Target, a bacterial polymerase nucleotidyl transferase domain-containing protein: MHPSIERVRPDIEALCARLGVERLELFGSATGPGFDPARSDVDVVVELGRRTSDRFGAYFDLKDGLEQLLGRPVDLVIDDAVVNPYVRRAMDRQRVALYAA

Starting antibody Fv: VH: DVQLQESGPSLVKPSQTLSLTCSVTGDSITRESWSWIRKFPGNRLEYMGFVTSLGLTSYNPSLKSRISITRDTSKNQYYLDLNSVTTEDTATYYCANNPLDYWGQGTLVTVSA VL: DIVLTQSPATLSVTPGNSVSLSCRASQSVLDYLHWYQQKSHESPRLLIKYADELESGIPSRFSGSGSGTDFTLSINSVETEDFGMYFCQQSFSPHATFGGGTKLEIK

Predicted starting complex, target first:
């Protein structure tokens, strides 16, 4: 995990707790040596729980909060909304946990 | 108990802006996301958009730049503005929380010359 | 957009009989499918959430089933208070879509 992401991890954890997130993980380039903190988007997958009553309110607030904390665009996906098998395989290859409730 | 109540004009002329208020009681509007929905003659329901607990908005693409949802946290109210209305915007307008568990009573808005 | 197609458009029933209402989605919505009742001059009322979970305070004669694209609302032994409109709604995408509705009316 790149140091720029690790530095804000406590704030990410607080945000997730406030929004009722079950699990938050990095995937893609942010998990490996190819991450360019000046140009790379941060790919993040979230599990909001099947019974999160305001799932898209939580989604947008989480995305905004992560972008504020990281100072860069975040590609946030909800785990159960990923039906594309190529995206699924890319996500499953390497994940780095940021938060688990 | 959370209660929602729509208010605003019942008649709007074409090309004007339709402006409605939703007054929320029983909880702070900063604790949840809030929606606008409309029901056309013929019973078709259309989800219009929402504002989040942090004040971010997301709109139905079919309404594009015509729609604006805002809020005033000091009054515990949120608002719908729909620009450049036509007779096709005649509908009953509802406010609701974003999961659509709690709905207002609904207000009929007629767009007519 | 995810299109929800409800059938039949109108269903006439004698009180005491049972009915089933259909909702078909244009793509899978998993179990993010909900059912509402709307009586004349009233707001929609949530009956069933997540395809098969009965909302608190709703009579047990209502039940839901299905997943993916095909969903059913069942009313066992219809009562006179059950007549009105029924809508399905999906929450799989950020902006909800609704079915065109089924009118349940007295035969």
């Amino acid at each position: 995990m790149h140091p720029s992401i690790e530095r804000v991890r406590p704030d990410i954890e607080a945000l997730c707790a406030r929004l009722g997130v079950e699990r938050l993980e990095l995937f893609g380039s942010a998990t490996g040596p190819g991450f360019d903190p000046a140009r790379s988007d941060v790919d993040v997958v979230v599990e909001l729980g099947r019974r999160t009553s305001d799932r898209f309110g939580a989604y947008f607030d989480l995305k905004d909060g992560l972008e504020q904390l990281l100072g860069r665009p975040v590609d946030l996906v909800i785990d159960d909304a990923v039906v594309n098998p190529y995206v699924r395989r890319a996500m499953d290859r390497q994940r780095v946990a940021l938060y688990a409730a | 108990d959370v209660q929602l109540q729509e208010s605003g004009p019942s008649l709007v002329k074409p090309s004007q802006t339709l402006s409605l208020t939703c007054s929320v009681t029983g909880d702070s509007i900063t604790r949840e996301s809030w929606s606008w929905i409309r029901k056309f003659p013929g019973n078709r329901l259309e989800y219009m958009g929402f504002v989040t607990s942090l004040g971010l908005t997301s709109y139905n693409p079919s309404l594009k730049s015509r729609i604006s949802i805002t809020r005033d946290t000091s009054k515990n109210q949120y608002y719908l503005d729909l620009n450049s209305v036509t007779t096709e915007d005649t509908a009953t307008y509802y406010c609701a929380n974003n999961p659509l568990d709690y709905w207002g009573q609904g207000t009929l808005v007629t767009v007519s010359a | 957009d995810i299109v929800l197609t409800q059938s039949p458009a109108t269903l006439s029933v004698t009180p005491g009989n049972s009915v089933s209402l259909s909702c078909r989605a244009s793509q899978s919505v998993l179990d993010y499918l909900h059912w509402y009742q709307q009586k004349s001059h009233e707001s929609p009322r949530l009956l069933i959430k997540y395809a098969d979970e009965l909302e608190s305070g709703i009579p047990s004669r209502f039940s839901g089933s299905g997943s993916g694209t095909d969903f059913t609302l069942s009313i066992n032994s219809v009562e006179t208070e059950d007549f009105g409109m029924y809508f399905c709604q999906q929450s799989f995408s950020p902006h909800a879509t609704f079915g065109g509705g089924t009118k349940l009316e007295i035969k």

The site combines a loop (Gly49 to Asp54) with helical residues, chiefly Arg55, Phe56, Gly57, Phe60, Asp61, Asp64, Asp80 and Ala81. Target residues carry no prefix, while H: and L: mark the binder's heavy and light chains, each numbered sequentially. All structures and binding changes here are computed, and none is confirmed by measurement. Each step modifies the reference, the best design so far.

## Step 1

Problem: H:Leu56, in CDR-H2, rests against Phe60 and Asp64. Is predicted binding lost with H:Leu56Val?

Solution: No, it is gained, and this variant becomes the reference. Valine touches only Asp64, while L:Pro94 now reaches Phe60. The shorter side chain may let that ring settle against the light chain.

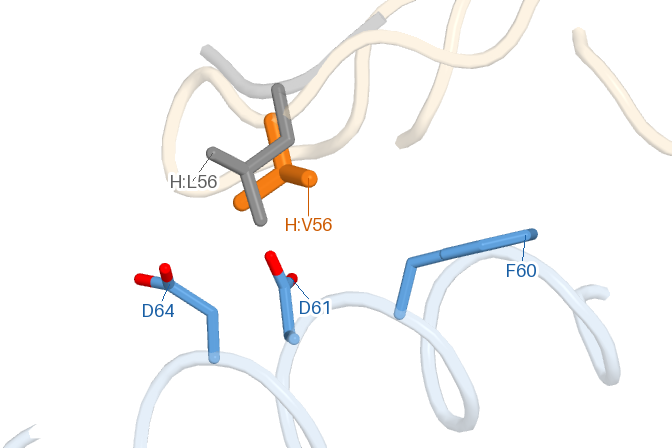
H:Leu56Val near Phe60, Asp61 and Asp64, with the old side chain gray, the new one orange and target residues blue. Only one of the repeated predictions is pictured each time, with dashes for its possible hydrogen bonds; the text follows the consensus of the predictions, so the two can differ.

## Step 2

Problem: H:Thr52 touches Gly57 and Asp61, hydrogen-bonding to the latter, and H:Asn98 in CDR-H3 hydrogen-bonds to Asp54. Does H:Thr52Ser/H:Asn98Arg bind more tightly or more loosely?

Solution: More loosely, the prediction says. Serine keeps only its hydrogen bond, arginine merely touches Asp54, and H:Pro99 loses that aspartate. Weakened anchoring of Asp54 is a plausible cause, though neither substitution is isolated.

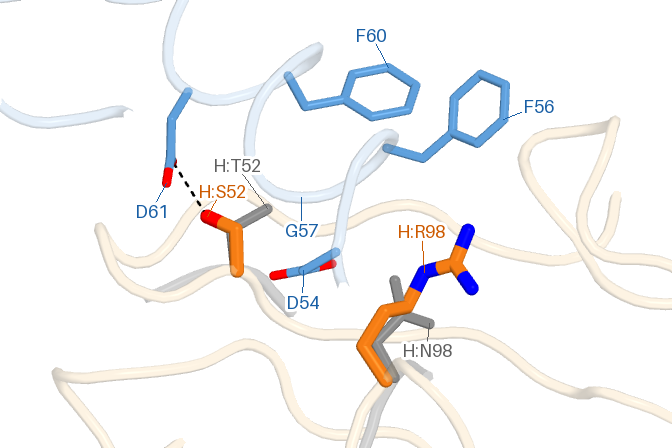
H:Thr52Ser/H:Asn98Arg near Asp54, Gly57 and Asp61.

## Step 3

Problem: H:Ser58 touches Phe60, H:Pro99 touches Ser53 and Asp54, and L:Asp31 forms salt bridges with Arg50 and Arg51. What consequence does H:Ser58Glu/H:Pro99Val/L:Asp31Glu have?

Solution: Predicted binding becomes stronger, and all three carry forward. Those contacts persist, although H:Ser33 loses its backbone hydrogen bond to Asp54. The longer L:Glu31 also lies against both arginines, which may contribute.

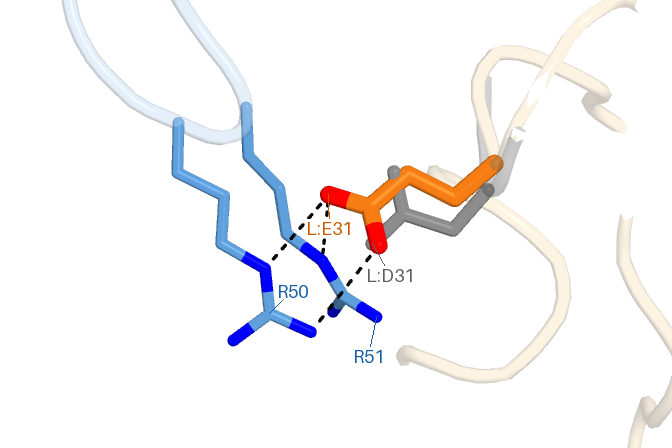
L:Asp31Glu beside Arg50 and Arg51.

## Step 4

Problem: H:Glu32, in CDR-H1, has no steady target contact. Does the binder do better with H:Glu32Arg?

Solution: No, modelled binding is about the same, and the reference stays. Arginine finds no lasting partner either, which probably explains why reversing the charge matters little.

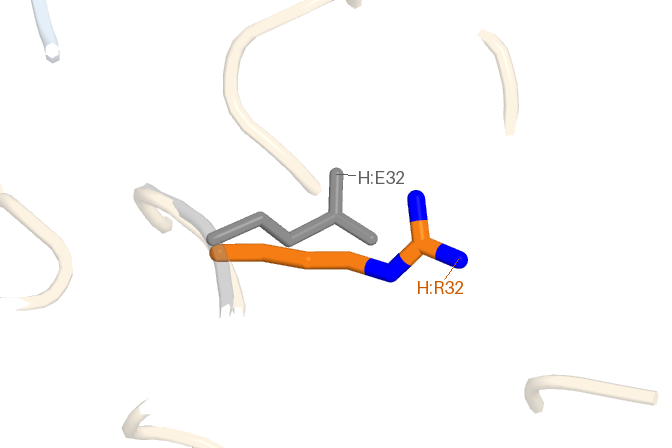
H:Glu32Arg, with no target residue close enough to draw.

## Step 5

Problem: H:Ser53 hydrogen-bonds to Asp61, and L:Leu30 lies against Asp80. Is H:Ser53His/L:Leu30Arg an upgrade?

Solution: No, it is a large predicted downgrade. Histidine still bonds to Asp61, and arginine touches Asp80 and bonds to its backbone, so the contacts do not explain the loss.

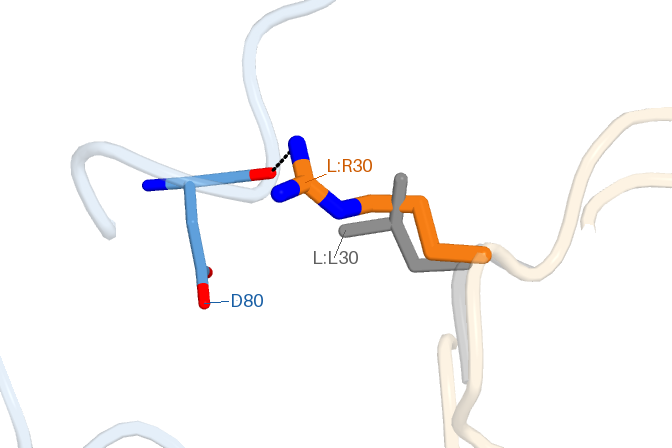
L:Leu30Arg beside Asp80.

## Step 6

Problem: H:Ser33 hydrogen-bonds to Asp54, H:Leu54 touches Asp61 and bonds to it through the backbone, and L:Leu30 meets Asp80. Is binding lost with H:Ser33Arg/H:Leu54Phe/L:Leu30Glu?

Solution: Yes, predicted binding declines sharply, and the complex cannot be modelled reliably. The bulkier heavy-chain residues may crowd the interface, or glutamate may repel Asp80.

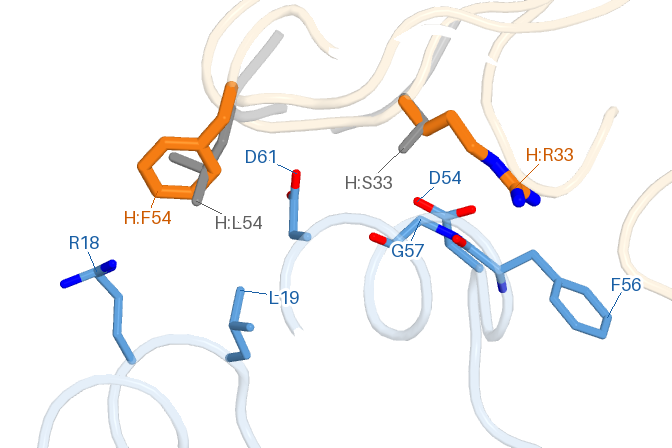
H:Leu54Phe and H:Ser33Arg, laid onto the reference pose, near Arg18, Asp54 and Asp61.

## Step 7

Problem: L:Leu30 touches Asp80, and L:Glu53 in CDR-L2 forms a salt bridge with Arg51. Does L:Leu30Arg/L:Glu53Asp tighten or loosen binding?

Solution: It loosens computed binding. Aspartate keeps the bridge, and the new arginine pairs with Asp80 but also approaches Arg50. Repulsion there may offset the pairing, though the shorter acid could also matter.

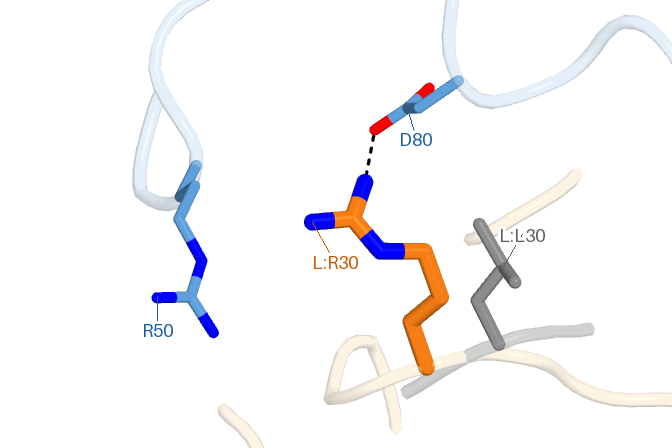
L:Leu30Arg with Arg50 and Asp80.

## Step 8

Problem: H:Thr52 sits against Gly57 and hydrogen-bonds to Asp61. What consequence does H:Thr52Lys have?

Solution: Predicted binding becomes much weaker. Lysine forms a salt bridge with Asp61, but H:Leu54 loses Asp61 and H:Val56 loses Asp64. The long side chain probably pushes CDR-H2 off the helix, at a cost that charge pairing cannot repay.

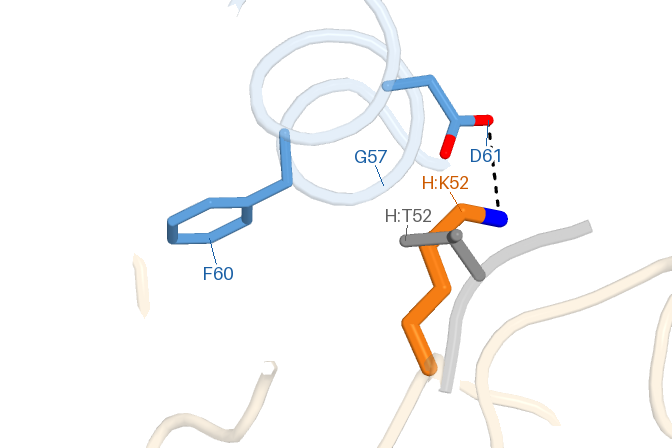
H:Thr52Lys near Gly57, Phe60 and Asp61.

## Step 9

Problem: In CDR-L3, L:Pro94 touches Phe56 and Phe60, while L:His95 has no steady contact. Does the binder do better with L:Pro94Tyr/L:His95Pro?

Solution: Yes, predicted binding is better, and both join the reference. Tyrosine meets both phenylalanines, and the new proline grazes Phe56. Elsewhere, H:Phe50 reaches Gly57, H:Leu54 reaches Arg18, and L:Tyr32 bonds to the Gly49 backbone. Aromatic packing, a reshaped loop or both may seat the binder more snugly.

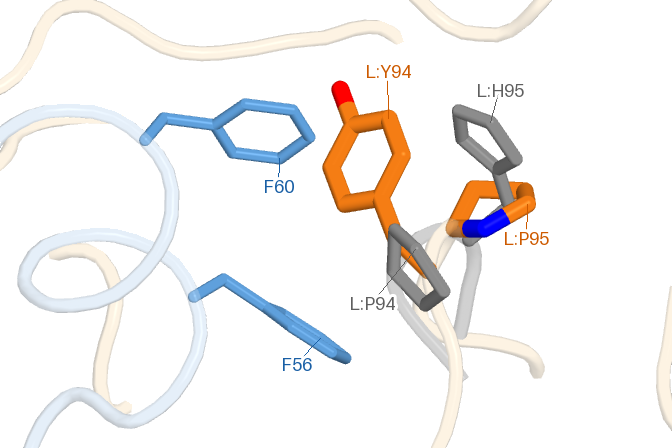
L:Pro94Tyr/L:His95Pro beside Phe56 and Phe60.

## Step 10

Problem: H:Thr52 touches and hydrogen-bonds to Asp61, and H:Leu54 lies against Arg18 and Asp61. Is H:Thr52Ser/H:Leu54Ser an upgrade?

Solution: No, it is more of a predicted sidegrade and is not kept. Both serines bond to Asp61, H:Ser53 stops doing so, and L:Ser91 meets Phe56. Small hydroxyl-bearing residues seem able to trade roles around this aspartate.

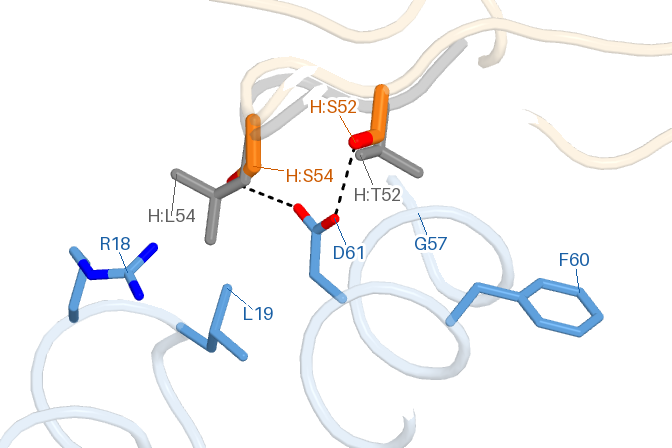
H:Leu54Ser and H:Thr52Ser near Arg18 and Asp61.

## Step 11

Problem: H:Thr52 bonds to Asp61, and L:Glu31 pairs with Arg50 and Arg51. L:Phe92 covers Arg55, Asp80 and Ala81, its backbone bonding to Arg55. Is binding lost with H:Thr52Arg/L:Glu31Asn/L:Phe92Val?

Solution: Yes, modelled binding declines steeply. Arginine bridges to Asp61 and Asp64, but H:Ser53 and H:Leu54 lose their contacts. Asparagine holds nothing steadily, and valine only brushes Phe56 and Ile78. Damage in all three regions probably adds up.

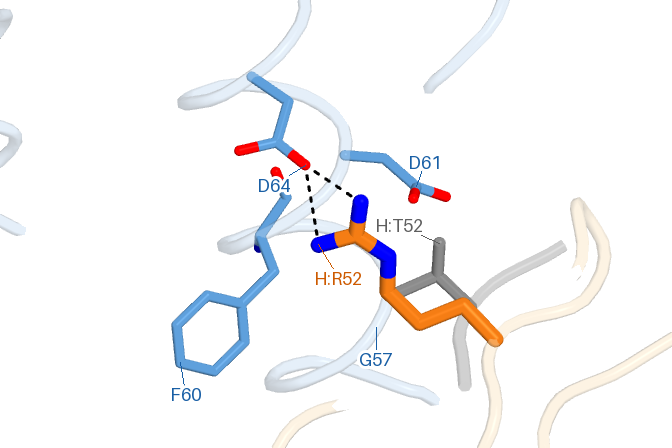
H:Thr52Arg near Phe60, Asp61 and Asp64.

## Step 12

Problem: L:Asp52 pairs with Arg51, and L:Phe92 covers Arg55, Asp80 and Ala81. Does L:Asp52Tyr/L:Phe92Ile bind more tightly or more loosely?

Solution: More loosely, by prediction. Tyrosine only grazes Arg50, isoleucine barely reaches the phenylalanine's former partners, and L:Glu31 loses its bridge to Arg51. New hydrogen bonds from L:Tyr32 apparently cannot replace the lost charge pairing and packing.

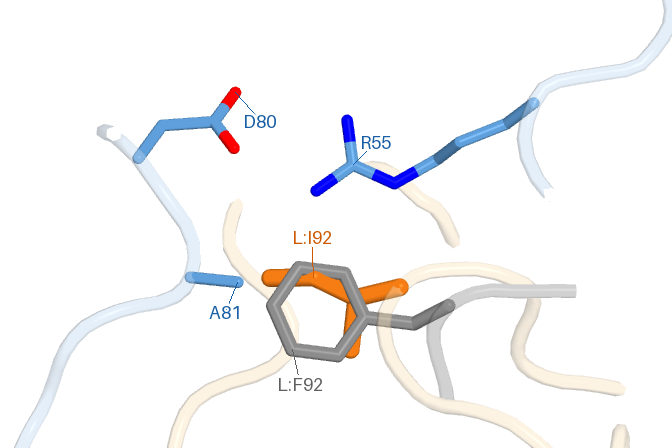
L:Phe92Ile near Arg55, Asp80 and Ala81.

## Step 13

Problem: H:Val56 touches Asp64, and L:Glu31 pairs with Arg50 and Arg51. What consequence does H:Val56Ala/L:Glu31Leu have?

Solution: Expected binding becomes weaker. Alanine only skims Asp61, leucine makes no steady contact, and L:Tyr32 trades Gly49 and Arg51 for Arg55 and Asp80. Losing the acid is a likely cause, although alanine may also be too small.

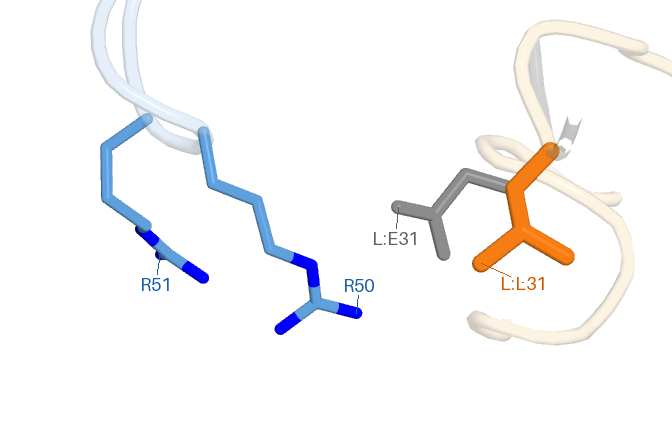
L:Glu31Leu with Arg50 and Arg51.

## Step 14

Problem: H:Ser33 bonds to Asp54, H:Thr52 to Asp61, and L:Tyr50 to Arg51 and Thr52. Does the binder do better with H:Ser33Gly/H:Thr52Asp/L:Tyr50Asn?

Solution: No, it is predicted to bind far worse, with no trustworthy pose. Glycine lacks the hydroxyl, aspartate would face Asp61 with like charge, and asparagine lacks the ring that lay against Arg51. Any of these could be responsible.

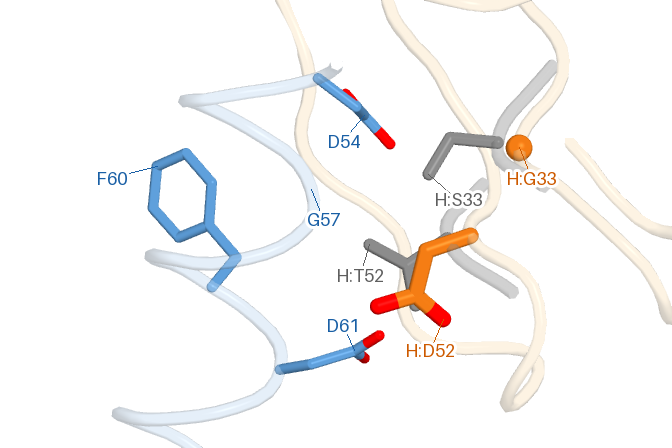
H:Thr52Asp and H:Ser33Gly, laid onto the reference pose, near Asp54 and Asp61.

## Step 15

Problem: L:Phe92 lies against Arg55, Asp80 and Ala81, its backbone bonding to Arg55. Is L:Phe92Trp an upgrade?

Solution: No, it is a predicted downgrade. Tryptophan keeps the packing but loses the backbone bond, and L:Leu30, L:Glu31 and L:Tyr32 each lose a contact. The larger ring probably nudges the neighboring CDR-L1 out of place.

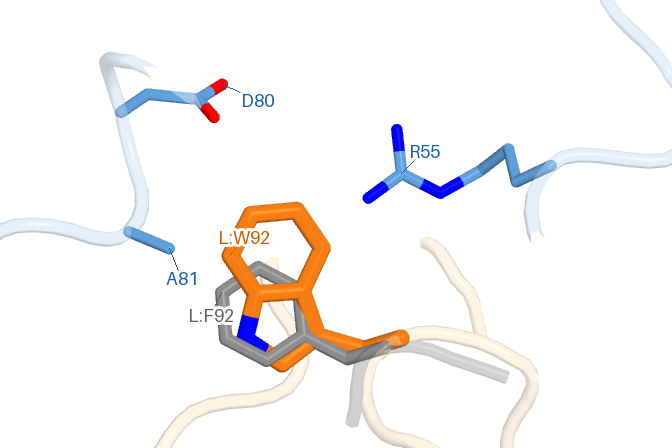
L:Phe92Trp near Arg55, Asp80 and Ala81.

## Step 16

Problem: H:Thr52 bonds to Asp61, L:Ser93 grazes Phe56, and L:Tyr94 meets Phe56 and Phe60. Is binding lost with H:Thr52Tyr/L:Ser93Leu/L:Tyr94Leu?

Solution: Yes, computed binding falls greatly. The leucines roughly preserve the earlier contacts, but the new tyrosine reaches Phe60 and Asp64 instead of Asp61. H:Phe50, H:Ser53 and H:Leu54 each lose a contact, again suggesting crowding in CDR-H2.

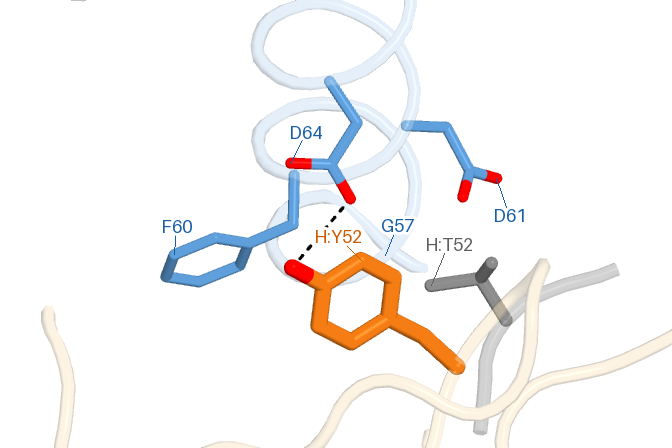
H:Thr52Tyr near Phe60, Asp61 and Asp64.

## Step 17

Problem: H:Glu58 rests against Phe60. Does H:Glu58Val bind more tightly or more loosely?

Solution: Neither; it is predicted to bind about as well, so glutamate stays. Valine also touches Phe60, suggesting that this contact needs no charge.

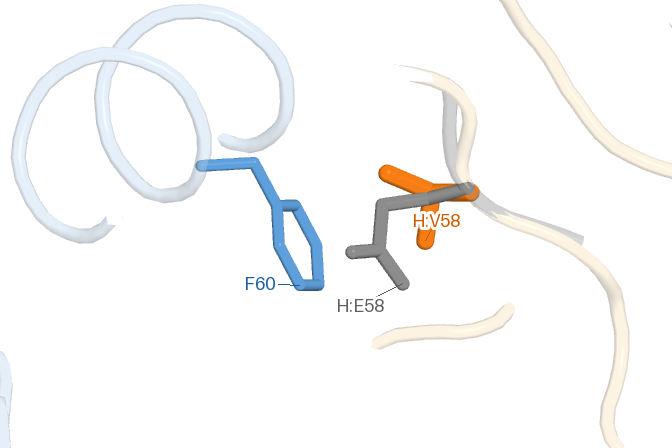
H:Glu58Val beside Phe60.

## What the target wants

The best design is the reference from step 9, carrying H:Leu56Val/H:Ser58Glu/H:Pro99Val/L:Asp31Glu/L:Pro94Tyr/L:His95Pro. It is predicted to bind far better than the starting antibody, with a confidently modelled interface.

Final sequence: VH: DVQLQESGPSLVKPSQTLSLTCSVTGDSITRESWSWIRKFPGNRLEYMGFVTSLGVTEYNPSLKSRISITRDTSKNQYYLDLNSVTTEDTATYYCANNVLDYWGQGTLVTVSA VL: DIVLTQSPATLSVTPGNSVSLSCRASQSVLEYLHWYQQKSHESPRLLIKYADELESGIPSRFSGSGSGTDFTLSINSVETEDFGMYFCQQSFSYPATFGGGTKLEIK

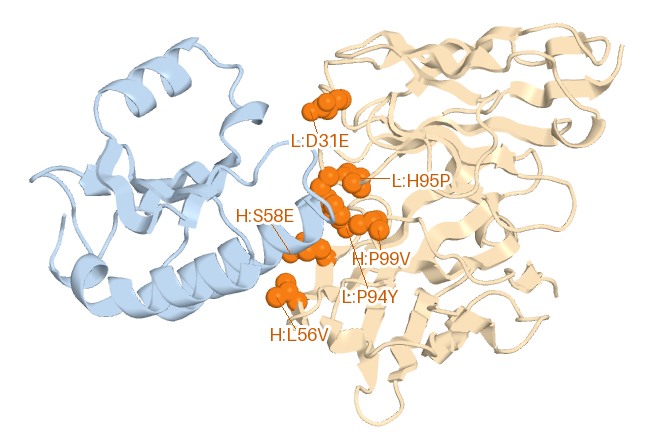
The final complex, with the target pale blue, the binder pale orange and side chains that differ from the start as orange spheres.

The predictions favor small polar residues facing the target's aspartates: H:Ser33 and H:Asn98 at Asp54, and H:Thr52 and H:Ser53 at Asp61, with a compact H:Val56 against Asp64. The basic loop at Arg50 and Arg51 appears to suit the acids L:Glu31, L:Asp52 and L:Glu53, while L:Tyr32 and L:Tyr50 hold its backbone. H:Phe50 and L:Tyr94 supply rings for Phe56 and Phe60, and L:Phe92 seems the best size tried for Arg55, Asp80 and Ala81. H:32 and H:58 tolerate the replacements tested.

The predictions disfavor lysine at H:52 and tryptophan at L:92, each tested alone. Evidence from combined substitutions also argues against other bulky or charged residues at H:52, charged residues at L:30, smaller ones at L:92, and removal of the light-chain acids. A new salt bridge is not expected to help if it displaces the contacts around it.